# Side-chain replacements in a minibinder for a Varroa lipid-recognition protein

The target is an MD-2-related lipid-recognition domain-containing protein from the Varroa mite.

Target sequence: MAAITTAQNEVRTTPCANPGKGKLRMLTATPCHSDPCEIKKGGVTTFDFVFVPDMTSTTFRVDAYVSIMGFTIRIPGIEPDLCKAAVRCPINKDEPVIGGFNMSVPKVPIRRTVVEVKITGDHGMMSCFTHSILLA

The binder is an 80-residue miniprotein with three helices.

Starting design: NSEMKELMRSLFEGALAPEEGMSEEDQIEKVRELSDRVERSFAEMLEEARSEEEREEIERNRAFAADFIARKLEEIRENQ

Predicted structure:
Amino acid sequence: MAAITTAQNEVRTTPCANPGKGKLRMLTATPCHSDPCEIKKGGVTTFDFVFVPDMTSTTFRVDAYVSIMGFTIRIPGIEPDLCKAAVRCPINKDEPVIGGFNMSVPKVPIRRTVVEVKITGDHGMMSCFTHSILLA
Amino acid sequence: NSEMKELMRSLFEGALAPEEGMSEEDQIEKVRELSDRVERSFAEMLEEARSEEEREEIERNRAFAADFIARKLEEIRENQ
Repeated sequence: MAAITTAQNEVRTTPCANPGKGKLRMLTATPCHSDPCEIKKGGVTTFDFVFVPDMTSTTFRVDAYVSIMGFTIRIPGIEPDLCKAAVRCPINKDEPVIGGFNMSVPKVPIRRTVVEVKITGDHGMMSCFTHSILLA
Repeated sequence: NSEMKELMRSLFEGALAPEEGMSEEDQIEKVRELSDRVERSFAEMLEEARSEEEREEIERNRAFAADFIARKLEEIRENQ
């Protein structure tokens, strides 16, 4: 059978230590042709995800954080409130929704780092996952 | 690259901000803990460097960080 390949846009994820009860189904990045995904420093990469809420929520927020020198830095420029974007809120328990965000990483002399993504609803964090990136 | 230096300054100033009632010894310990973490991060960057150009950039940023930390230690001791 065909060899296992990473979809050109699909990104492997790892749950955080406290992963939340919502379920991440998939994360994709554009442009992305490798695993870990290679991100051009100072450029913009679009991430899209499929998420299954563990409870109905009238709010649907996403925040992303990058690790630089052991510091966790919130990635700026993300509109966290997905209800103001293409997502119809409320989001419903057990019903998949599509979310997304754009990412731009500072020009730092780091070749590899980890991005942590948190999805938050009415009662707090619903999901936390990480994925590695390469910086070019 | 001034972007990295500005980032480091912001991060280090935040991490080393004095807390009310903190002793000189506690402040110095915070600085040393930061220094160890920062040095480990630069060591990792150097292991992954793929050119002399990248290594030189990393070492310039390491020097900036070391200087910032040394000046912070002097500041703490002068204020006591």

The site on the target includes strand residues Ile68, Phe71 and Ile73, loop residues Met69 and Pro76, and the loop from Pro106 to Arg111. Every structure and outcome here comes from computation, not from an assay. Each variant is made from the best design so far and compared with it.

1. Met4Phe and Asn61Asp are made together. Binder Met4, in helix 1, rests on target Met69, Val108 and Pro109, while Asn61, in helix 3, grazes Pro109. The changes increase predicted affinity, and both are kept. The new residues meet the same partners. A rigid aromatic ring may fill this nonpolar patch better than methionine, but neither replacement is tested alone.

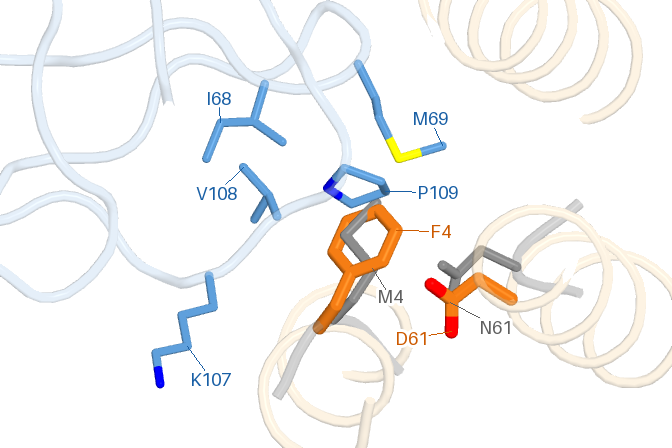
Met4Phe and Asn61Asp near target Met69, Val108 and Pro109, with old side chains gray, new ones orange and target residues blue. Dashes in these pictures mark polar contacts in a single prediction; the text goes by what most predictions agree on, which may be fewer bonds.

2. Arg37Lys replaces a helix 2 residue that only brushes target Met69, Gly70 and Phe71. Predicted binding stays put, and the variant is set aside. Lysine lies against Gly70 and Phe71 and hydrogen-bonds to the Gly70 backbone, but contacts lost at binder Glu48 and Ile58 may offset this.

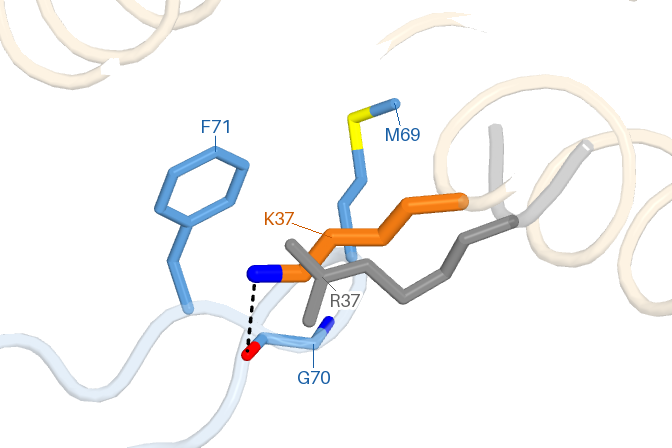
Arg37Lys beside target Met69, Gly70 and Phe71.

3. Leu11Pro is paired with Met45Tyr. Binder Leu11, in helix 1, touches target Phe71 and Ile73; Met45, in helix 2, touches Met69, Pro109 and Ile110. Predicted binding is improved, and both replacements are carried forward. Each keeps its partners, while binder Met8 gains target Ile68 and Phe71, and Leu7 trades Ile68 for Pro76. Proline may reseat helix 1, or tyrosine may cover the nonpolar loops better; the pair does not tell these apart.

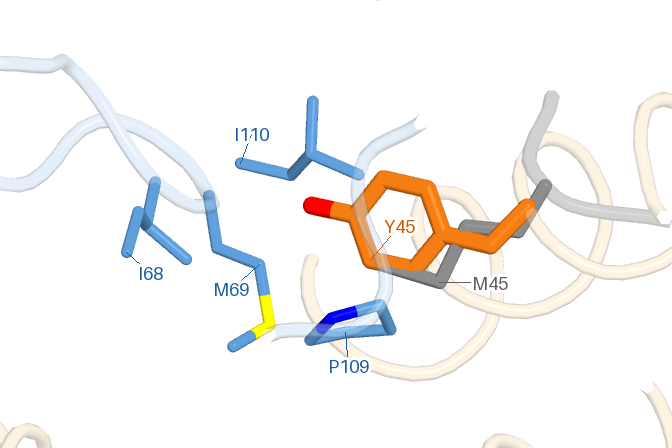
Met45Tyr among target Ile68, Met69, Pro109 and Ile110.

4. Phe42Leu comes with Glu54Tyr. Binder Phe42, in helix 2, contacts target Met69 and Pro109, and Glu54, in helix 3, forms a salt bridge with Arg111. Modelled binding trails that of the best design so far. Tyrosine hydrogen-bonds to target Lys41 and the backbones of Ile110 and Leu135, but the Arg111 salt bridge is gone and leucine misses Pro109. Either loss could outweigh the new bonds.

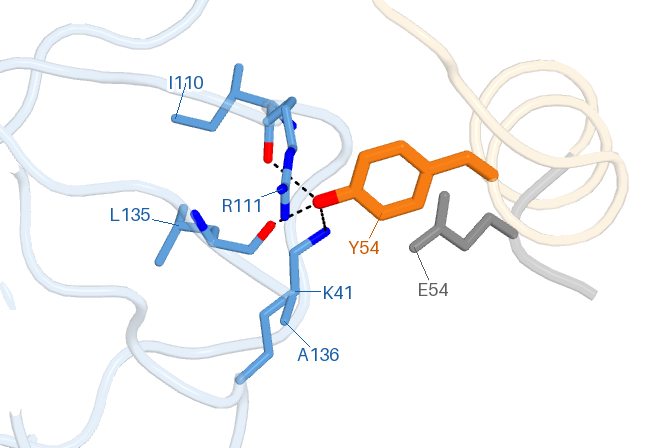
Glu54Tyr near target Lys41, Ile110, Arg111 and Leu135.

5. Lys5Met alters a helix 1 residue with no consistent target contact. The change increases computed affinity and is kept. Methionine makes no consistent contact either, so the interface does not explain the gain. An effect within the binder's own helix is possible.

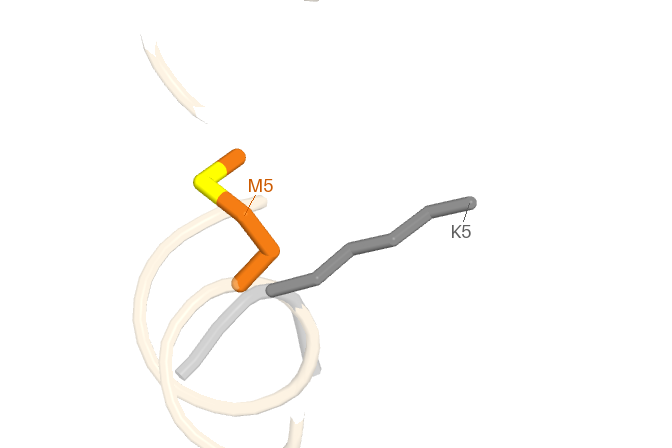
Lys5Met, with no target residue close enough to be drawn.

6. Arg37Gln replaces an arginine that by now hydrogen-bonds to the backbone of target Met69 and leans on Phe71. Predicted binding holds steady, and arginine stays. Glutamine keeps the hydrogen bond without the Phe71 contact. Taken with Arg37Lys, this suggests that a long hydrogen-bond donor serves here, charged or not.

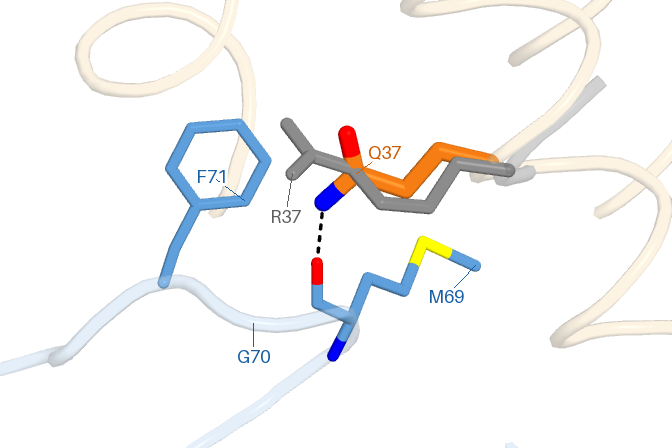
Arg37Gln beside target Met69, Gly70 and Phe71.

7. Leu7Phe enlarges a helix 1 residue lying against target Ile73 and Pro76. Predicted binding is impaired. The ring also reaches Val66, Ile68 and Pro106, but binder Ile58 loses target Pro109. The extra bulk may shift the binder: touching more residues need not mean fitting better.

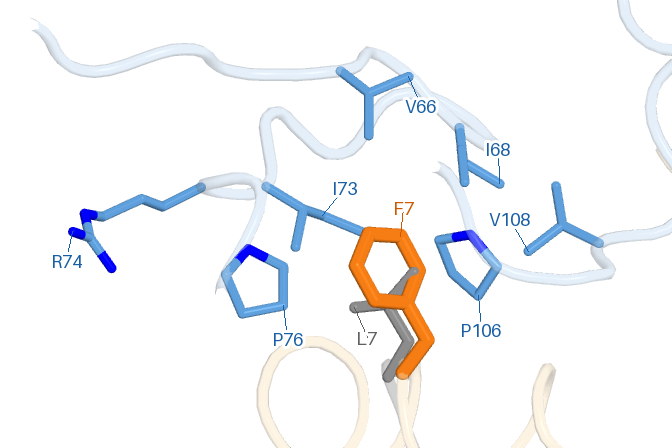
Leu7Phe among target Val66, Ile68, Ile73, Pro76 and Pro106.

8. Arg50Ser replaces a binder loop residue that sits against target Arg111, positive charge beside positive charge. Computed binding resembles that of the best design so far, which is retained. Serine hardly reaches Arg111. Any repulsion was probably weak, as it often is where water screens the charges.

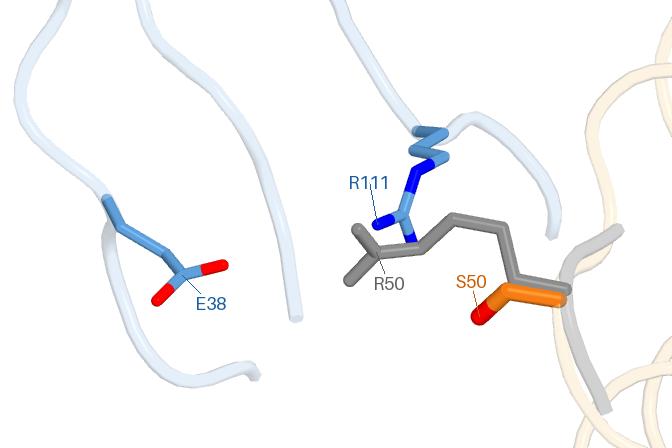
Arg50Ser near target Glu38 and Arg111.

9. Phe12Asn replaces a helix 1 ring that contacts target Met69 and Phe71. This single change greatly decreases predicted affinity. The variant cannot be placed reliably on the target, so its contacts are unknown. A small polar amide is presumably a poor substitute for a ring against methionine and phenylalanine.

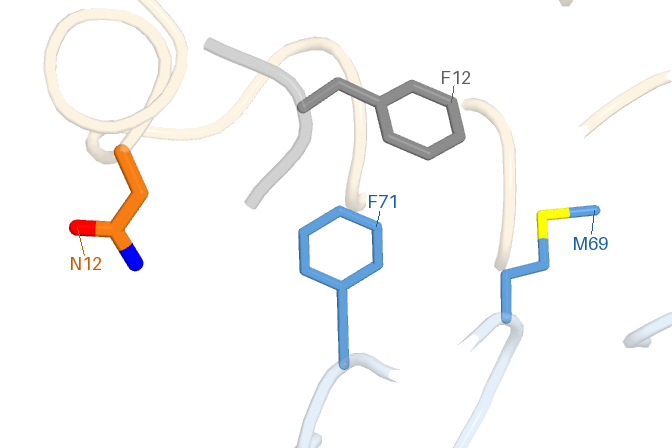
Phe12Asn near target Met69 and Phe71, with the variant laid onto the earlier design's pose.

10. Glu3Asp is combined with Leu7Met. Binder Glu3, in helix 1, hydrogen-bonds to the backbone of target Lys107; Leu7 touches Ile73 and Pro76. Predicted binding goes down. The shorter aspartate touches Pro106 and Lys107 without the hydrogen bond, and methionine leaves Pro76 for Pro106 and Val108. Either could be responsible.

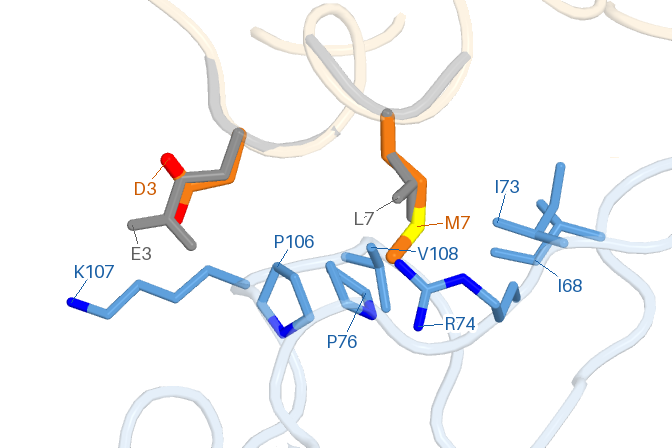
Leu7Met and Glu3Asp near target Ile73, Pro76, Pro106, Lys107 and Val108.

11. Glu3Asn and Phe12Trp alter the binder's contacts with target Lys107 and with Met69 and Phe71, respectively. Modelled binding is impaired. Asparagine touches only Pro106, while tryptophan keeps both partners. The missing Lys107 hydrogen bond or the larger ring may account for the decline.

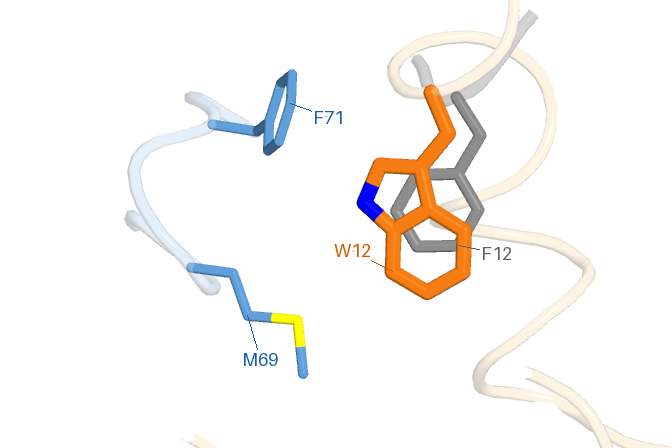
Phe12Trp against target Met69 and Phe71.

12. Leu34Gln accompanies Asp61Lys. Binder Leu34, in helix 2, rests on target Phe71, and Asp61 skims Lys107 and Pro109. Predicted binding falls far behind that of the best design so far. Glutamine scarcely meets Phe71; lysine settles on Pro109, and binder Val38 and Phe42 lose Met69 and Pro109, respectively. Lost nonpolar cover and a positive charge near target Lys107 are both plausible causes.

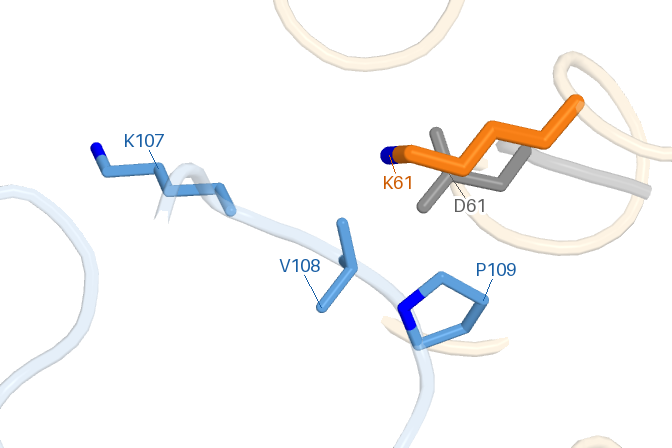
Asp61Lys near target Lys107, Val108 and Pro109.

13. Leu7Val and Phe42Gly shrink binder residues that touch target Ile73 and Pro76, and Met69 and Pro109, respectively. The changes sharply decrease predicted affinity. Valine exchanges Pro76 for Pro106, and glycine makes no lasting contact. Removing the ring probably leaves a gap and may loosen helix 2, though valine could share the cost.

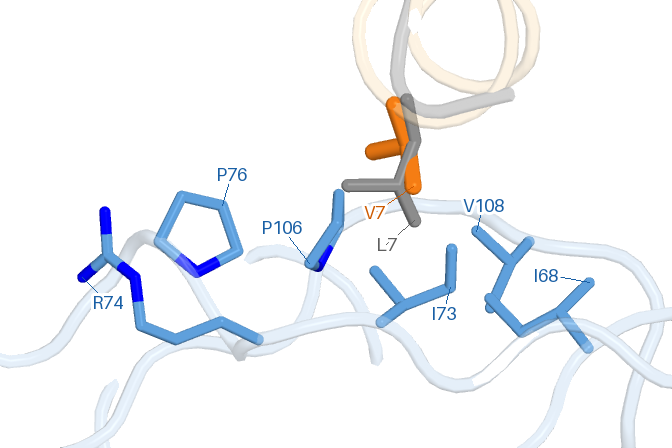
Leu7Val near target Ile73, Pro76 and Pro106.

14. Arg50Glu reverses the binder charge beside target Arg111. Predicted binding stays put, and arginine is retained. Glutamate does form a salt bridge with Arg111. Since positive, neutral and negative residues fare alike, this position seems to contribute little.

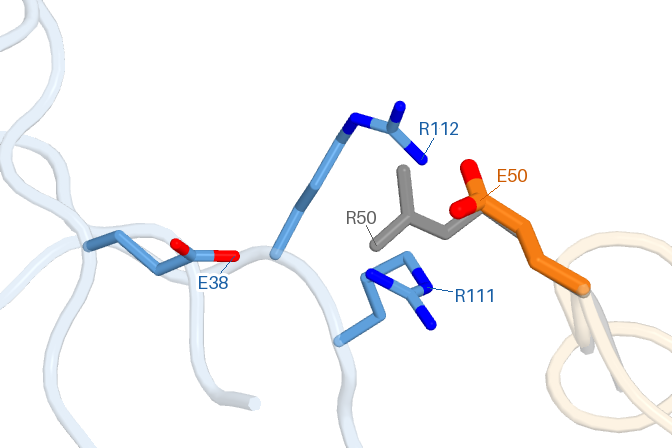
Arg50Glu near target Glu38, Arg111 and Arg112.

15. Leu7Ile is paired with Phe12Leu. Binder Leu7 contacts target Ile73 and Pro76, and Phe12 spans Met69 and Phe71. Computed binding is impaired. Isoleucine touches only Pro106, and the new leucine only Phe71. Both remain hydrophobic, which suggests that shape and reach matter at one or both positions.

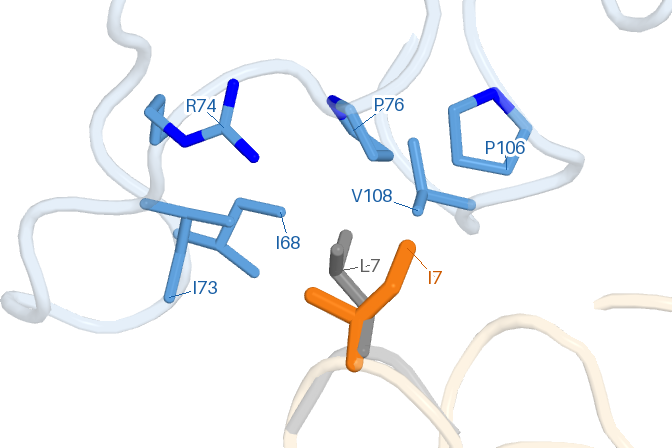
Leu7Ile near target Ile73, Pro76 and Pro106.

16. Pro11Phe comes with Ser41Phe. Binder Pro11 lies against target Phe71 and Ile73, and Ser41, in helix 2, against Met69. Predicted binding is far weaker than that of the best design so far. Phe11 keeps proline's partners and Phe41 adds Ile68 and Ile110, but binder Glu3 loses Lys107 and Leu7 loses Pro76. One or both rings may wedge helix 1 out of place.

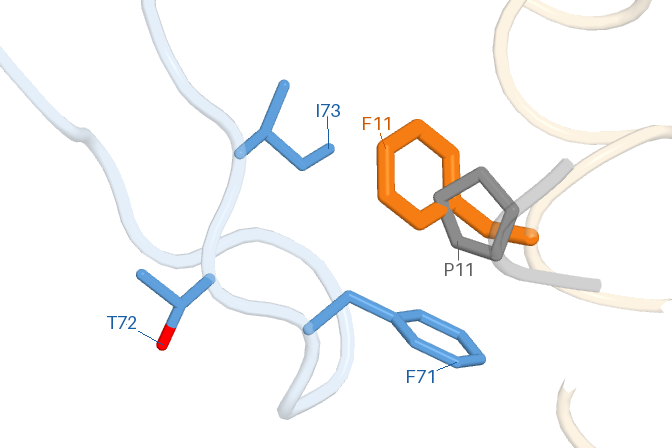
Pro11Phe beside target Phe71, Thr72 and Ile73.

17. Pro11Tyr and Phe42Arg replace binder residues that touch target Phe71 and Ile73, and Met69 and Pro109, respectively. The changes greatly decrease computed affinity. No dependable complex emerges. Bulk at position 11 or a charge against the nonpolar surface at position 42 could each be disruptive.

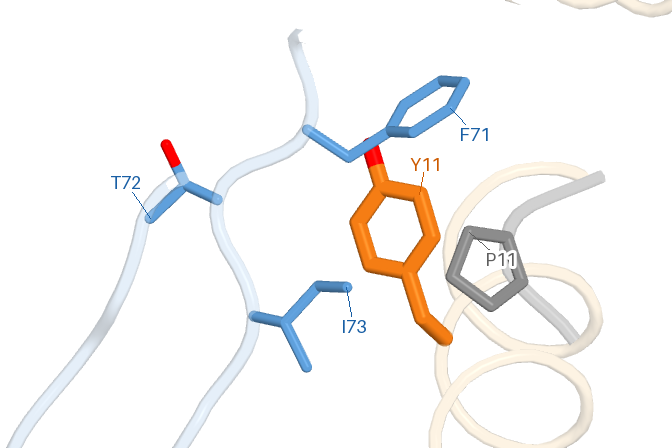
Pro11Tyr near target Phe71, Thr72 and Ile73.

18. Glu3Gln removes the charge from the binder residue that hydrogen-bonds to the backbone of target Lys107. Predicted binding holds steady, and glutamate stays. Glutamine preserves the bond, which the shorter aspartate and asparagine both lacked. Length therefore appears to matter more than charge.

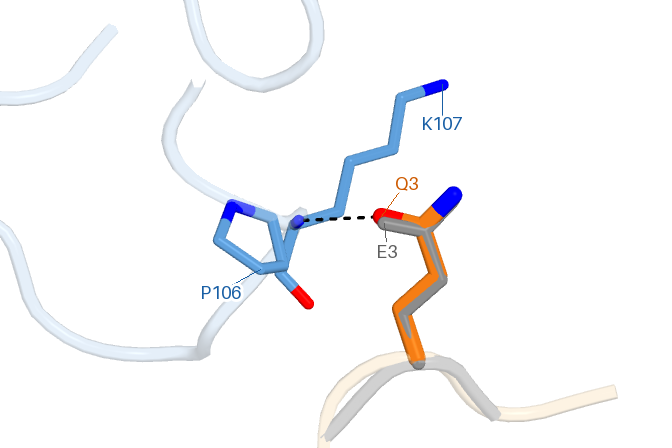
Glu3Gln beside target Pro106 and Lys107.

19. Leu34Met is combined with Ser41Tyr. Binder Leu34 touches target Phe71, and Ser41 touches Met69. Predicted binding is severely impaired. Methionine keeps Phe71, while tyrosine reaches Ile68 and hydrogen-bonds to the Pro109 backbone. However, binder Tyr45 moves off target Met69, and Ile58 loses Pro109. As in variant 16, a ring at position 41 may crowd the interface, although it is never tested alone.

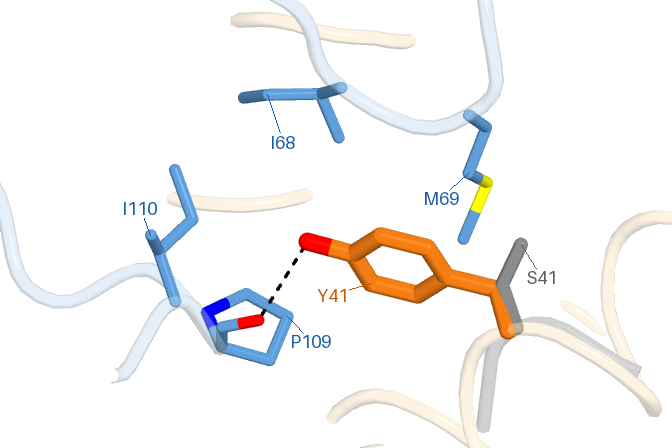
Ser41Tyr among target Ile68, Met69, Pro109 and Ile110.

The best design overall is variant 5, carrying Met4Phe, Lys5Met, Leu11Pro, Met45Tyr and Asn61Asp. Its interface is modelled with confidence, and its predicted binding is far better than that of the starting design.

Final design: NSEFMELMRSPFEGALAPEEGMSEEDQIEKVRELSDRVERSFAEYLEEARSEEEREEIERDRAFAADFIARKLEEIRENQ

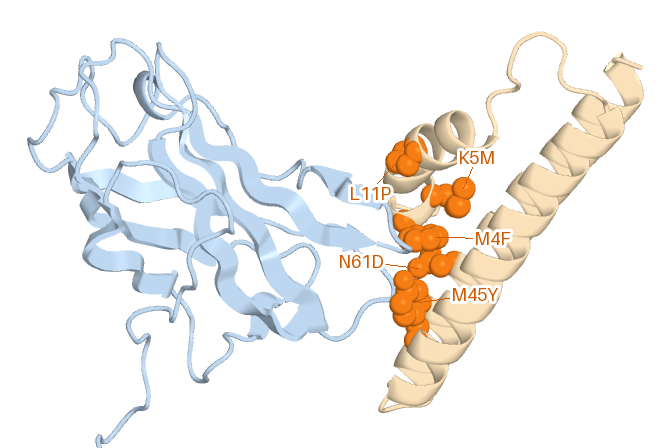
The final complex, with the target pale blue, the binder pale orange and side chains that differ from the start shown as orange spheres.

For this target, the predictions favor closely fitted nonpolar side chains around its Met69, Phe71, Ile73 and Pro109. The clearest preferences in the binder are Phe12, spanning target Met69 and Phe71, and Leu7, against Ile73 and Pro76. Paired replacements give less certain support to rings at binder positions 4, 42 and 45, compact residues such as Pro11 and Ser41, and a hydrophobic residue at 34. Met5 is favored for reasons the contacts do not reveal.

Polar positions allow more choice. Glutamate or glutamine at binder position 3 reaches the backbone of target Lys107, arginine, lysine or glutamine serves at 37, and charge at 50 makes little predicted difference. The predictions argue against a small polar residue at 12 and a ring at 7 and, more tentatively, against rings at 11 or 41, loss of the ring at 42, and shortening at 3.